Biochemist: The target is the quinolone resistance protein of Lactococcus lactis subsp. cremoris: MQDVQFTENLLTYANFSGSTLKAVRFLENEAKETFFTACNFKNVELLKNQLEAANFWETVLSGIDFSTNQFERMEVTPQLAKNMKISLSQAPFFTSLFGIEII

The starting design is a 69-residue minibinder: NNIRFKPGIRISDAAKRMLELLLPVFMKMFGAESVELVVEEEDGRTVFRHTLKDADGEEAEYVVYEDDN

The predicted pose of the binder on its target:
């Protein structure tokens, strides 16, 4: 899909897995447990979405800004998430990826 | 490893602890041998910019905003 914006949609359990998303923006969606596995992202923006338990496994997330989205946990492949942007409040999830405990 | 603070930027002790925990995470995610952390202000927000290099000279950047947007 190309040149699409999803705004304020209910995307819970929606399945984008294996898709090529080109110039796609997700703005203010309810995207709990949305599947983005093994996608090819070409200029994808994720703005102010609810992403709790969203699944990005095997999707290259380089340069993706997650900082405006809401999640405590997601599925990501750590080696594919270089150059990402987060907020400090999201740090506990990332510290948990390698078994690091927060005291 | 180098940490630089732009003059006049203050961060809480809690933020400092979280950043210290994140440093090894980013290094492991990328496979880095070195990191530079610069603390700066961008559009009124405090930004923690991590620049990492691996053994082959490849670079990666992880940006952490102090507040949710």
């Amino acid at each position: 899909m190309q040149d699409v914006q999803f705004t304020e949609n209910l995307l819970t359990y929606a399945n984008f897995s294996g898709s090529t998303l080109k110039a796609v923006r997700f703005l203010e969606n309810e995207a709990k447990e949305t599947f983005f596995t093994a996608c090819n992202f070409k200029n994808v923006e994720l703005l102010k979405n609810q992403l709790e338990a969203a699944n990005f496994w095997e999707t290259v997330l380089s340069g993706i800004d997650f900082s405006t989205n809401q999640f405590e946990r997601m599925e990501v492949t750590p080696q594919l998430a270089k150059n990402m942007k987060i907020s400090l409040s999201q740090a506990p999830f990332f510290t948990s990826l390698f078994g690091i405990e927060i005291i | 490893n180098n940490i630089r603070f732009k003059p006049g930027i203050r961060i809480s002790d809690a933020a400092k602890r979280m950043l210290e925990l994140l440093l090894p995470v980013f290094m492991k995610m990328f496979g880095a041998e070195s990191v530079e952390l610069v603390v700066e202000e961008e559009d009124g927000r405090t930004v923690f910019r991590h620049t990492l290099k691996d053994a082959d000279g490849e670079e990666a950047e992880y940006v952490v905003y102090e507040d949710d947007n």

Where do they meet?

Structural biologist: The binder's fourth strand, from Glu61 to Tyr65, makes backbone hydrogen bonds along the target's Asn83 to Leu88. The binder's first helix covers a largely hydrophobic target surface formed by Leu88, Ala91, Pro92, Phe94, Thr95, Phe98 and Ile102. All structures and outcomes here are computed, and none is measured.

Biochemist: What would you expect from Phe48Tyr/Asp67Pro in the binder?

Structural biologist: Phe48, in the third strand, has no steady target contact, and Asp67, in the terminal loop, grazes target Ser87. Expect roughly unchanged binding. Tyr48 just reaches target Leu88 and Pro67 rests against it, but these contacts bring no clear benefit, so the starting design stays.

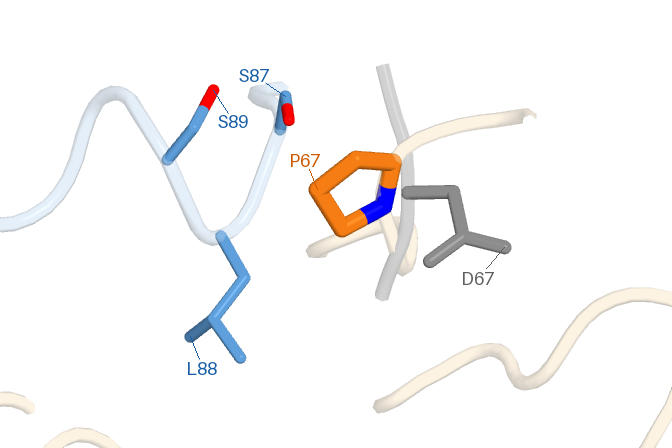
Asp67Pro, with the old side chain gray, the new one orange, and target Ser87, Leu88 and Ser89 blue. Throughout, dashed lines are the polar contacts of just the one model drawn; the text counts only contacts that most of the models share.

Biochemist: How would you categorise Met29Ala/Ala60Leu: affinity-enhancing, reducing or neutral?

Structural biologist: Met29, in the first helix, lies against target Phe98, while Ala60, in the fourth strand, brushes target Lys82 and Asn83. The pair is predicted to be strongly affinity-reducing and is dropped. No reliable bound arrangement emerges. Lost hydrophobic packing or crowding beside the paired strands could each be responsible.

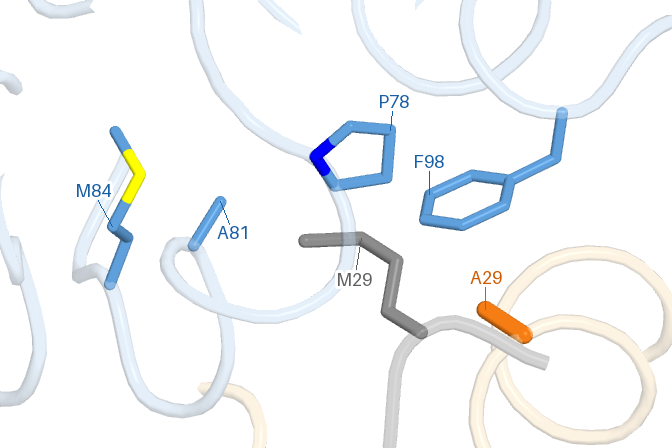
Met29Ala with target Pro78, Ala81, Met84 and Phe98.

Biochemist: Is Leu22Ala/Arg45Phe likely to hurt the interaction?

Structural biologist: Helix residue Leu22 packs against target Ala91 and Thr95, and Arg45, in the third strand, makes no lasting contact. Yes, it is predicted to hurt badly, and the mutant is discarded. It cannot be placed with confidence. Alanine may leave a hollow between the helices, though the mutations are not separated.

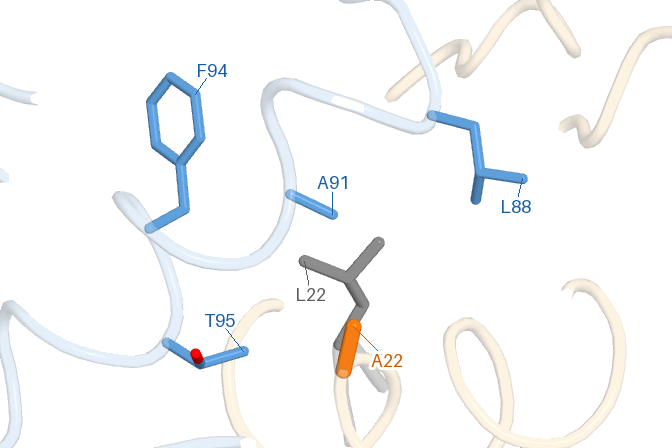
Leu22Ala with target Leu88, Ala91, Phe94 and Thr95.

Biochemist: What would you expect from Asp67Pro alone?

Structural biologist: The aspartate only grazes target Ser87. Expect about the same binding, so the starting design remains. Proline lightly touches target Ser87, Leu88 and Ser89, and the loop appears to tolerate losing the charge and gaining a stiffer backbone.

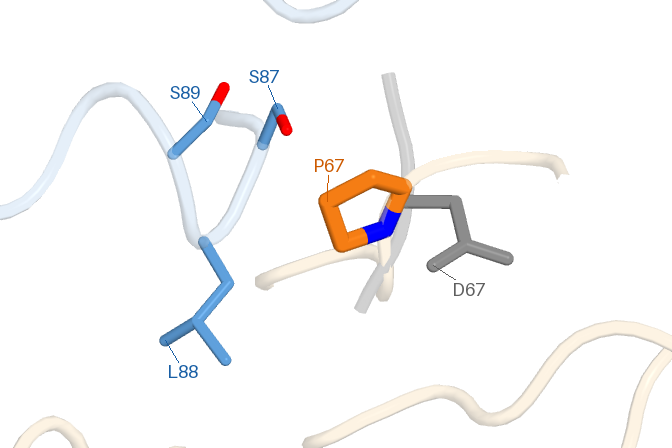
Asp67Pro with target Ser87, Leu88 and Ser89.

Biochemist: How would you categorise Leu19Ala?

Structural biologist: Leu19, in the first helix, presses against target Leu88. The mutation is predicted to be affinity-enhancing, and this becomes the best design so far. Alanine hardly reaches Leu88, so the contacts alone do not explain the gain. Perhaps the larger leucine crowds that part of the target.

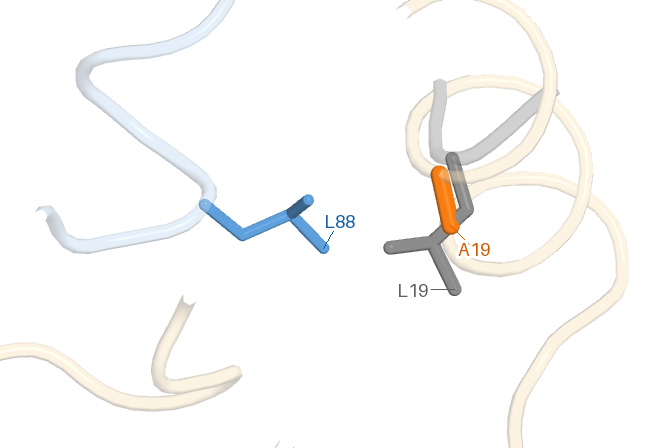
Leu19Ala with target Leu88.

Biochemist: With Ala19 kept, is Lys16Tyr/Phe48Tyr likely to hurt?

Structural biologist: Helix residue Lys16 has no steady contact, and Phe48 now skims target Leu88. No, it is predicted to help, and both mutations join the best design so far. Tyr16 stays off the target, while Tyr48 settles against Leu88. Ala19 might leave room for the added hydroxyl, which would fit the lack of gain when Tyr48 accompanies Leu19 and Pro67. Still, neither tyrosine can take the credit alone.

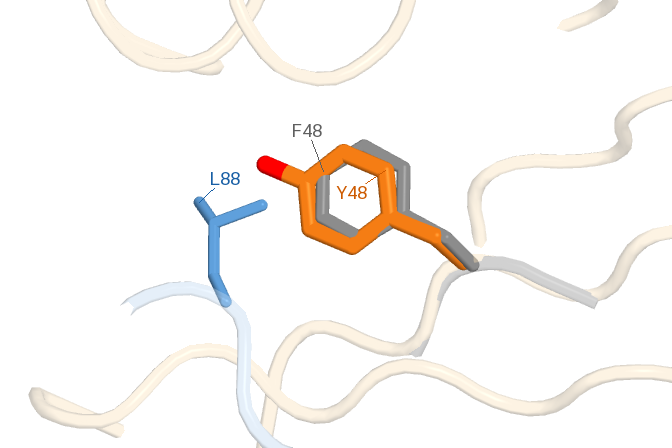
Phe48Tyr with target Leu88.

Biochemist: What would you expect on adding Phe26Met/Ala60Gly?

Structural biologist: Helix residue Phe26 lightly touches target Ile86, and Ala60 brushes target Lys82 and Asn83. Expect weaker binding, so neither is kept. Met26 has no stable contact and Gly60 only grazes Asn83, although binder Leu22 gains packing with target Thr95, and binder Tyr62 with Asn83. Losing an aromatic ring or putting flexible glycine in a strand may loosen the binder's fold.

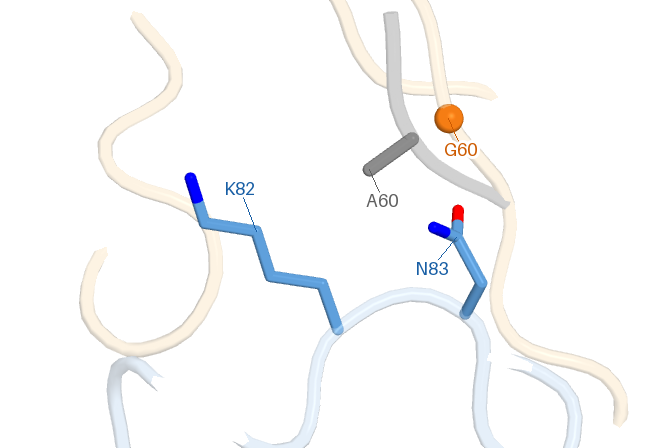
Ala60Gly with target Lys82 and Asn83.

Biochemist: Which category fits Tyr48Leu/Ala60Asp?

Structural biologist: Tyr48 rests on target Leu88, and Ala60 just reaches target Lys82 and Asn83. Strongly affinity-reducing, by prediction, so the pair is rejected. Leu48 still meets Leu88, but Asp60 has no steady partner and the binder shifts. Its Met18 loses target Ala91 and Pro92, and its Val25 loses target Phe94. Its Leu22 gains target Ile102, while its Val25 and Lys28 gain target Ile100. Either mutation might unseat the helix, leucine by filling less space or aspartate by suiting a strand poorly.

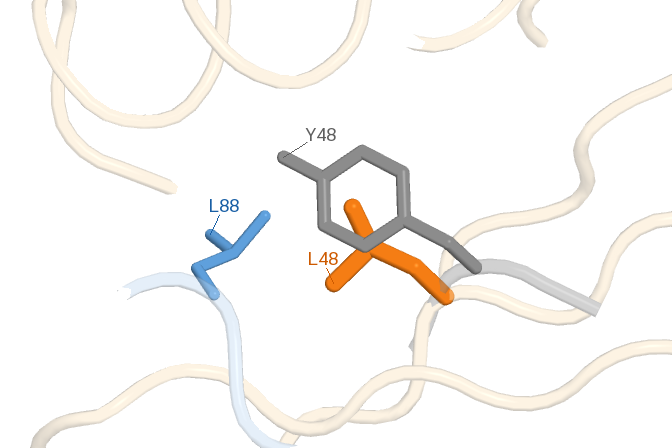
Tyr48Leu with target Leu88.

Biochemist: Would Leu22Ala/Phe26Leu hurt the interaction?

Structural biologist: In the best design so far, Leu22 sits against target Ala91 and Phe26 skims target Ile86. Yes, the predicted damage is large, and both are left out. There is no trustworthy pose. Both mutants containing Leu22Ala fare very poorly, which suggests the leucine's bulk matters, though each carries another mutation.

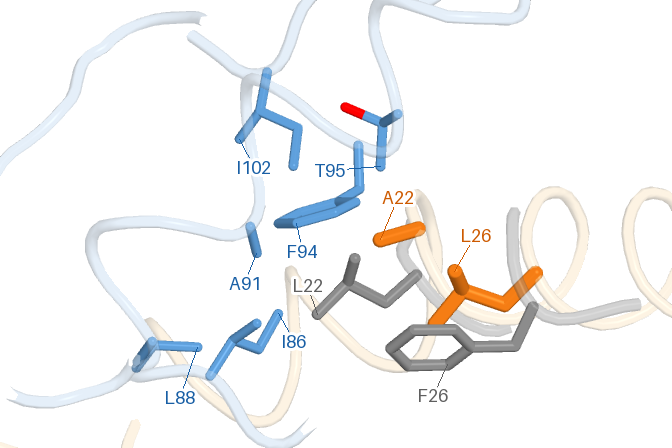
Leu22Ala/Phe26Leu with target Ile86, Leu88, Ala91, Phe94, Thr95 and Ile102.

Biochemist: What would you expect from Glu36Asp/Arg45Gln?

Structural biologist: Glu36 and Arg45, in the second and third strands, have no persistent target contacts. Expect stronger binding, and this is now the best design so far. Neither new residue engages the target, so contacts offer no explanation. An indirect effect through the binder's sheet or overall charge is possible.

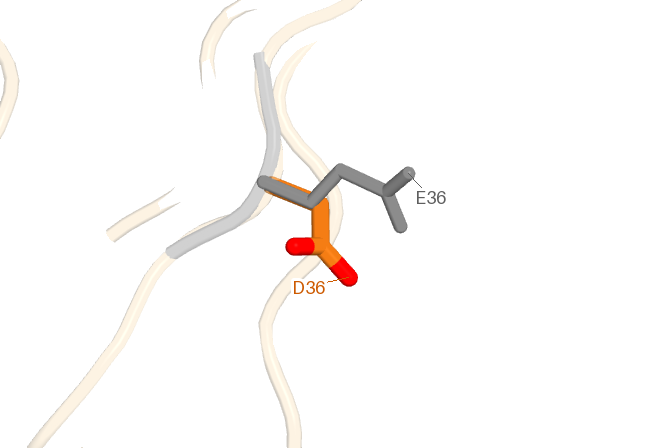
Glu36Asp, with no target residue close enough to draw.

Biochemist: On that background, how would you categorise Lys28Tyr/Asp68Asn?

Structural biologist: Helix residue Lys28 lies against target Phe98, and loop residue Asp68 hydrogen-bonds to target Ser87 and Ser89. It is computed to be sharply affinity-reducing and is not carried forward. The mutant's placement is uncertain. Neutral asparagine may hold the serines less well than a carboxylate, or tyrosine may fit poorly beside Phe98.

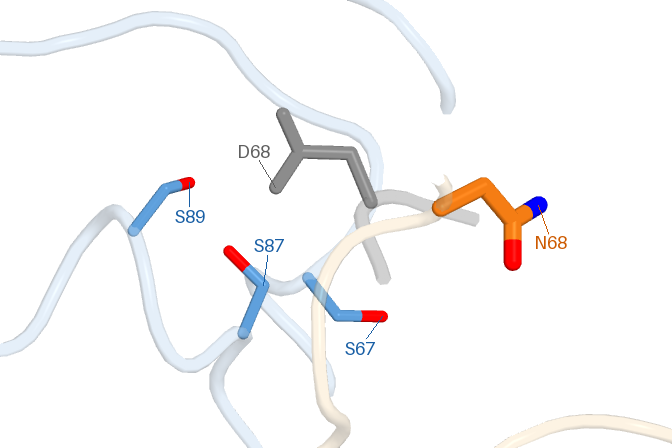
Asp68Asn, laid onto the earlier design's pose, with target Ser67, Ser87 and Ser89.

Biochemist: Is Glu66Ile likely to do harm?

Structural biologist: Glu66, just past the fourth strand, has only a glancing contact with target Leu88. Yes, severe harm is predicted, so glutamate stays. No convincing complex forms in the model, which so slight a contact does not explain. A branched, hydrophobic side chain may suit this loop poorly, even near a target leucine.

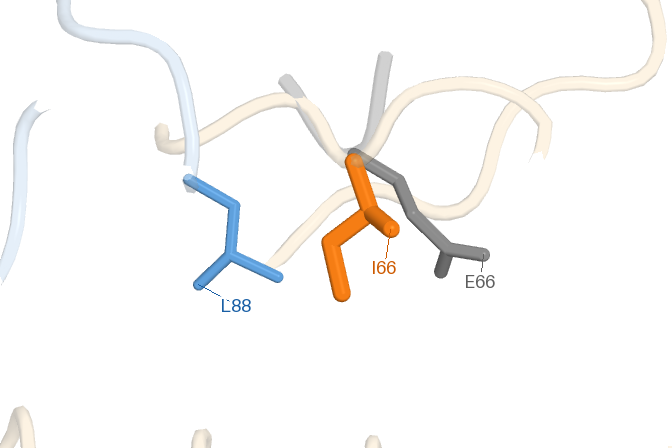
Glu66Ile with target Leu88.

Biochemist: What would you expect from Phe26His/Glu61Pro?

Structural biologist: Phe26 grazes target Ile86, and the backbone of Glu61 hydrogen-bonds to target Asn83. Expect much weaker binding, so the mutant is set aside. It has no dependable pose. Proline lacks an amide hydrogen and distorts strands, so it may break the pairing, while histidine could also disturb a hydrophobic neighbourhood.

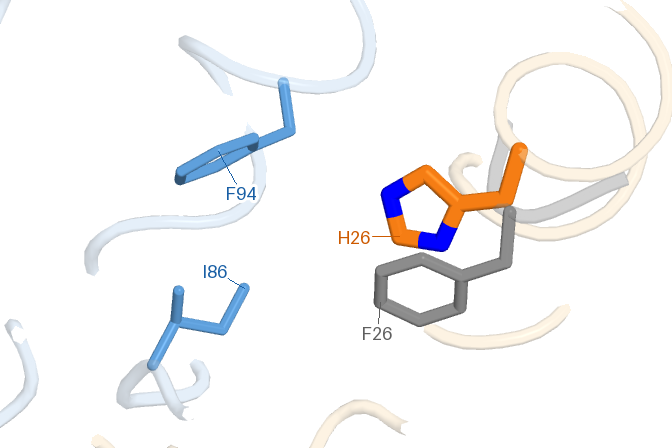
Phe26His, laid onto the earlier design's pose, with target Ile86 and Phe94.

Biochemist: Is Asp36Glu/His50Tyr affinity-enhancing, reducing or neutral?

Structural biologist: Neither Asp36 nor His50, in the third strand, holds a target contact. The prediction is affinity-neutral, and the best design so far is unchanged. The replacements also stay off the target. Restoring Glu36 at no apparent cost hints that Gln45 matters more in the earlier pair, but His50Tyr clouds that comparison.

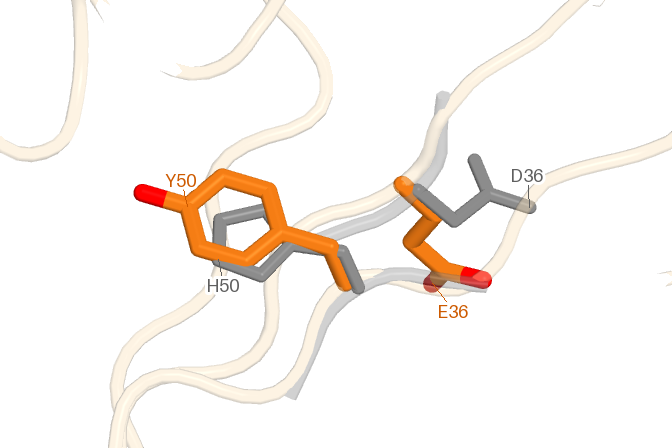
Asp36Glu/His50Tyr, with no target residue close enough to draw.

Biochemist: Would Ala60Tyr/Tyr65Thr hurt?

Structural biologist: Ala60 brushes target Lys82 and Asn83. Tyr65 lies against target Ser67 and Lys85, and its backbone pairs with target Ile86 and Leu88. Yes, a heavy loss is predicted, and neither mutation is retained. The bound position is unresolved. Threonine can make the same backbone bonds but covers far less surface, and tyrosine at binder position 60 may be too bulky.

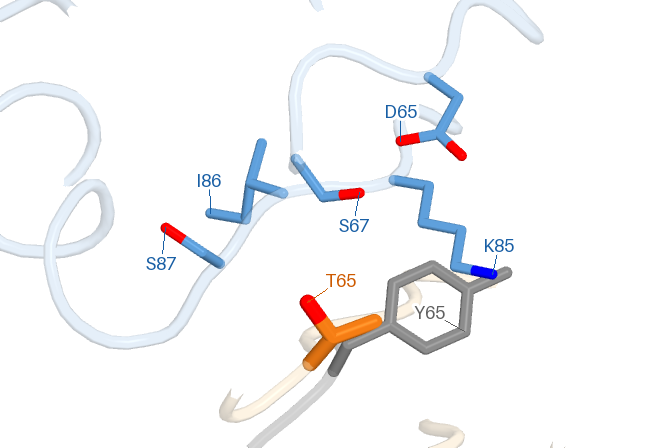
Tyr65Thr with target Asp65, Ser67, Lys85, Ile86 and Ser87.

Biochemist: What would you expect from Met29Trp?

Structural biologist: Met29 now nestles against target Phe94 and Phe98. Expect far weaker binding, so methionine stays. The model finds no secure placement, and here one mutation is responsible. A rigid indole probably cannot fit where a flexible chain does. Together with the mutant containing Met29Ala, this suggests a preference for medium size.

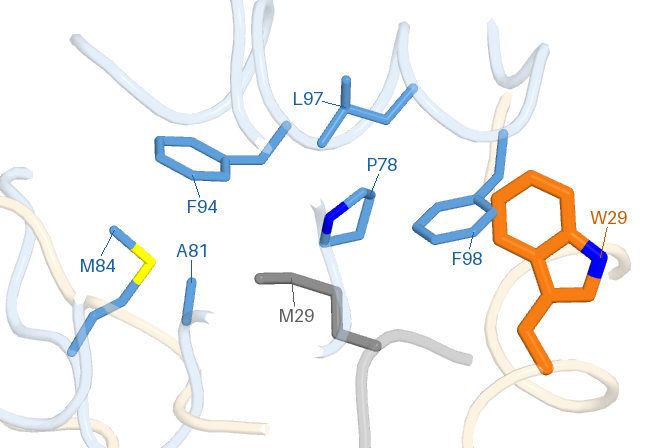
Met29Trp, laid onto the earlier design's pose, with target Pro78, Ala81, Met84, Phe94, Leu97 and Phe98.

Biochemist: How would you categorise Asp67Glu?

Structural biologist: Asp67 still just touches target Ser87. The mutation is predicted to be strongly affinity-reducing and is rejected. Glutamate keeps that light contact, but binder Tyr48 and Val64 lose their packing on target Leu88 and Ser87 respectively, and binder Glu61 loses its backbone pairing with target Asn83. Since proline is tolerated here in the starting design, the extra length may be what disturbs the interface.

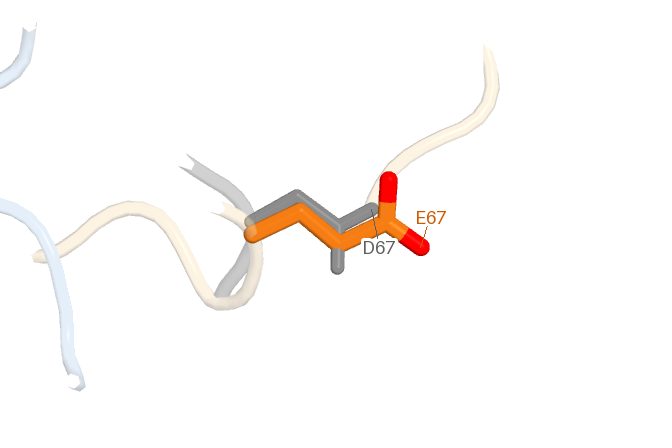
Asp67Glu, with no target residue close enough to draw.

Biochemist: Which design comes out best overall?

Structural biologist: The one carrying Lys16Tyr/Leu19Ala/Glu36Asp/Arg45Gln/Phe48Tyr. It is predicted to bind far better than the start, with a confidently modelled interface. Its sequence is: NNIRFKPGIRISDAAYRMAELLLPVFMKMFGAESVDLVVEEEDGQTVYRHTLKDADGEEAEYVVYEDDN

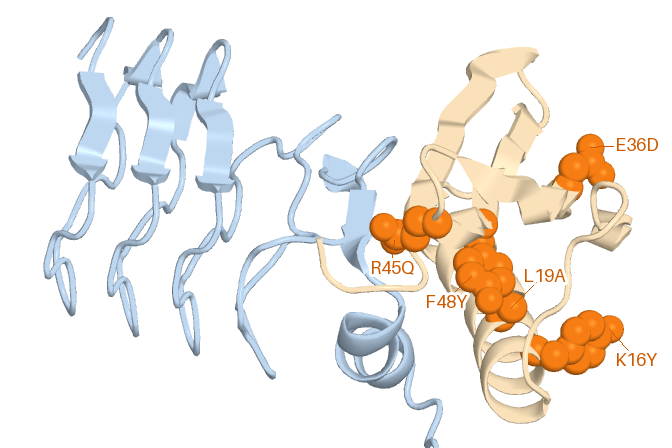
The final complex, with the target pale blue, the binder pale orange, and side chains that differ from the start as orange spheres.

Biochemist: So what does this target want from a binder?

Structural biologist: The predictions favor a strand whose backbone, at binder Glu61, Val63 and Tyr65, pairs with target Asn83, Met84, Ile86 and Leu88, with tyrosines and valines at binder positions 62 to 65 supplying packing. Just beyond it, binder Asp68 offers a hydrogen-bond acceptor to target Ser87 and Ser89.

They also favor a helix that lays medium-sized hydrophobic side chains, the binder's Met18, Leu21, Leu22, Val25 and Met29, across the target surface from Leu88 to Ile102. Around target Leu88, the preferred combination is small Ala19 with aromatic Tyr48 on the binder.

The clearest things to avoid in the binder are tryptophan at 29, isoleucine at 66 and glutamate at 67. With less certainty, because the mutations come in pairs, the predictions also favor keeping Leu22, Phe26, Lys28, Ala60, Tyr65 and Asp68, and keeping proline out of the pairing strand.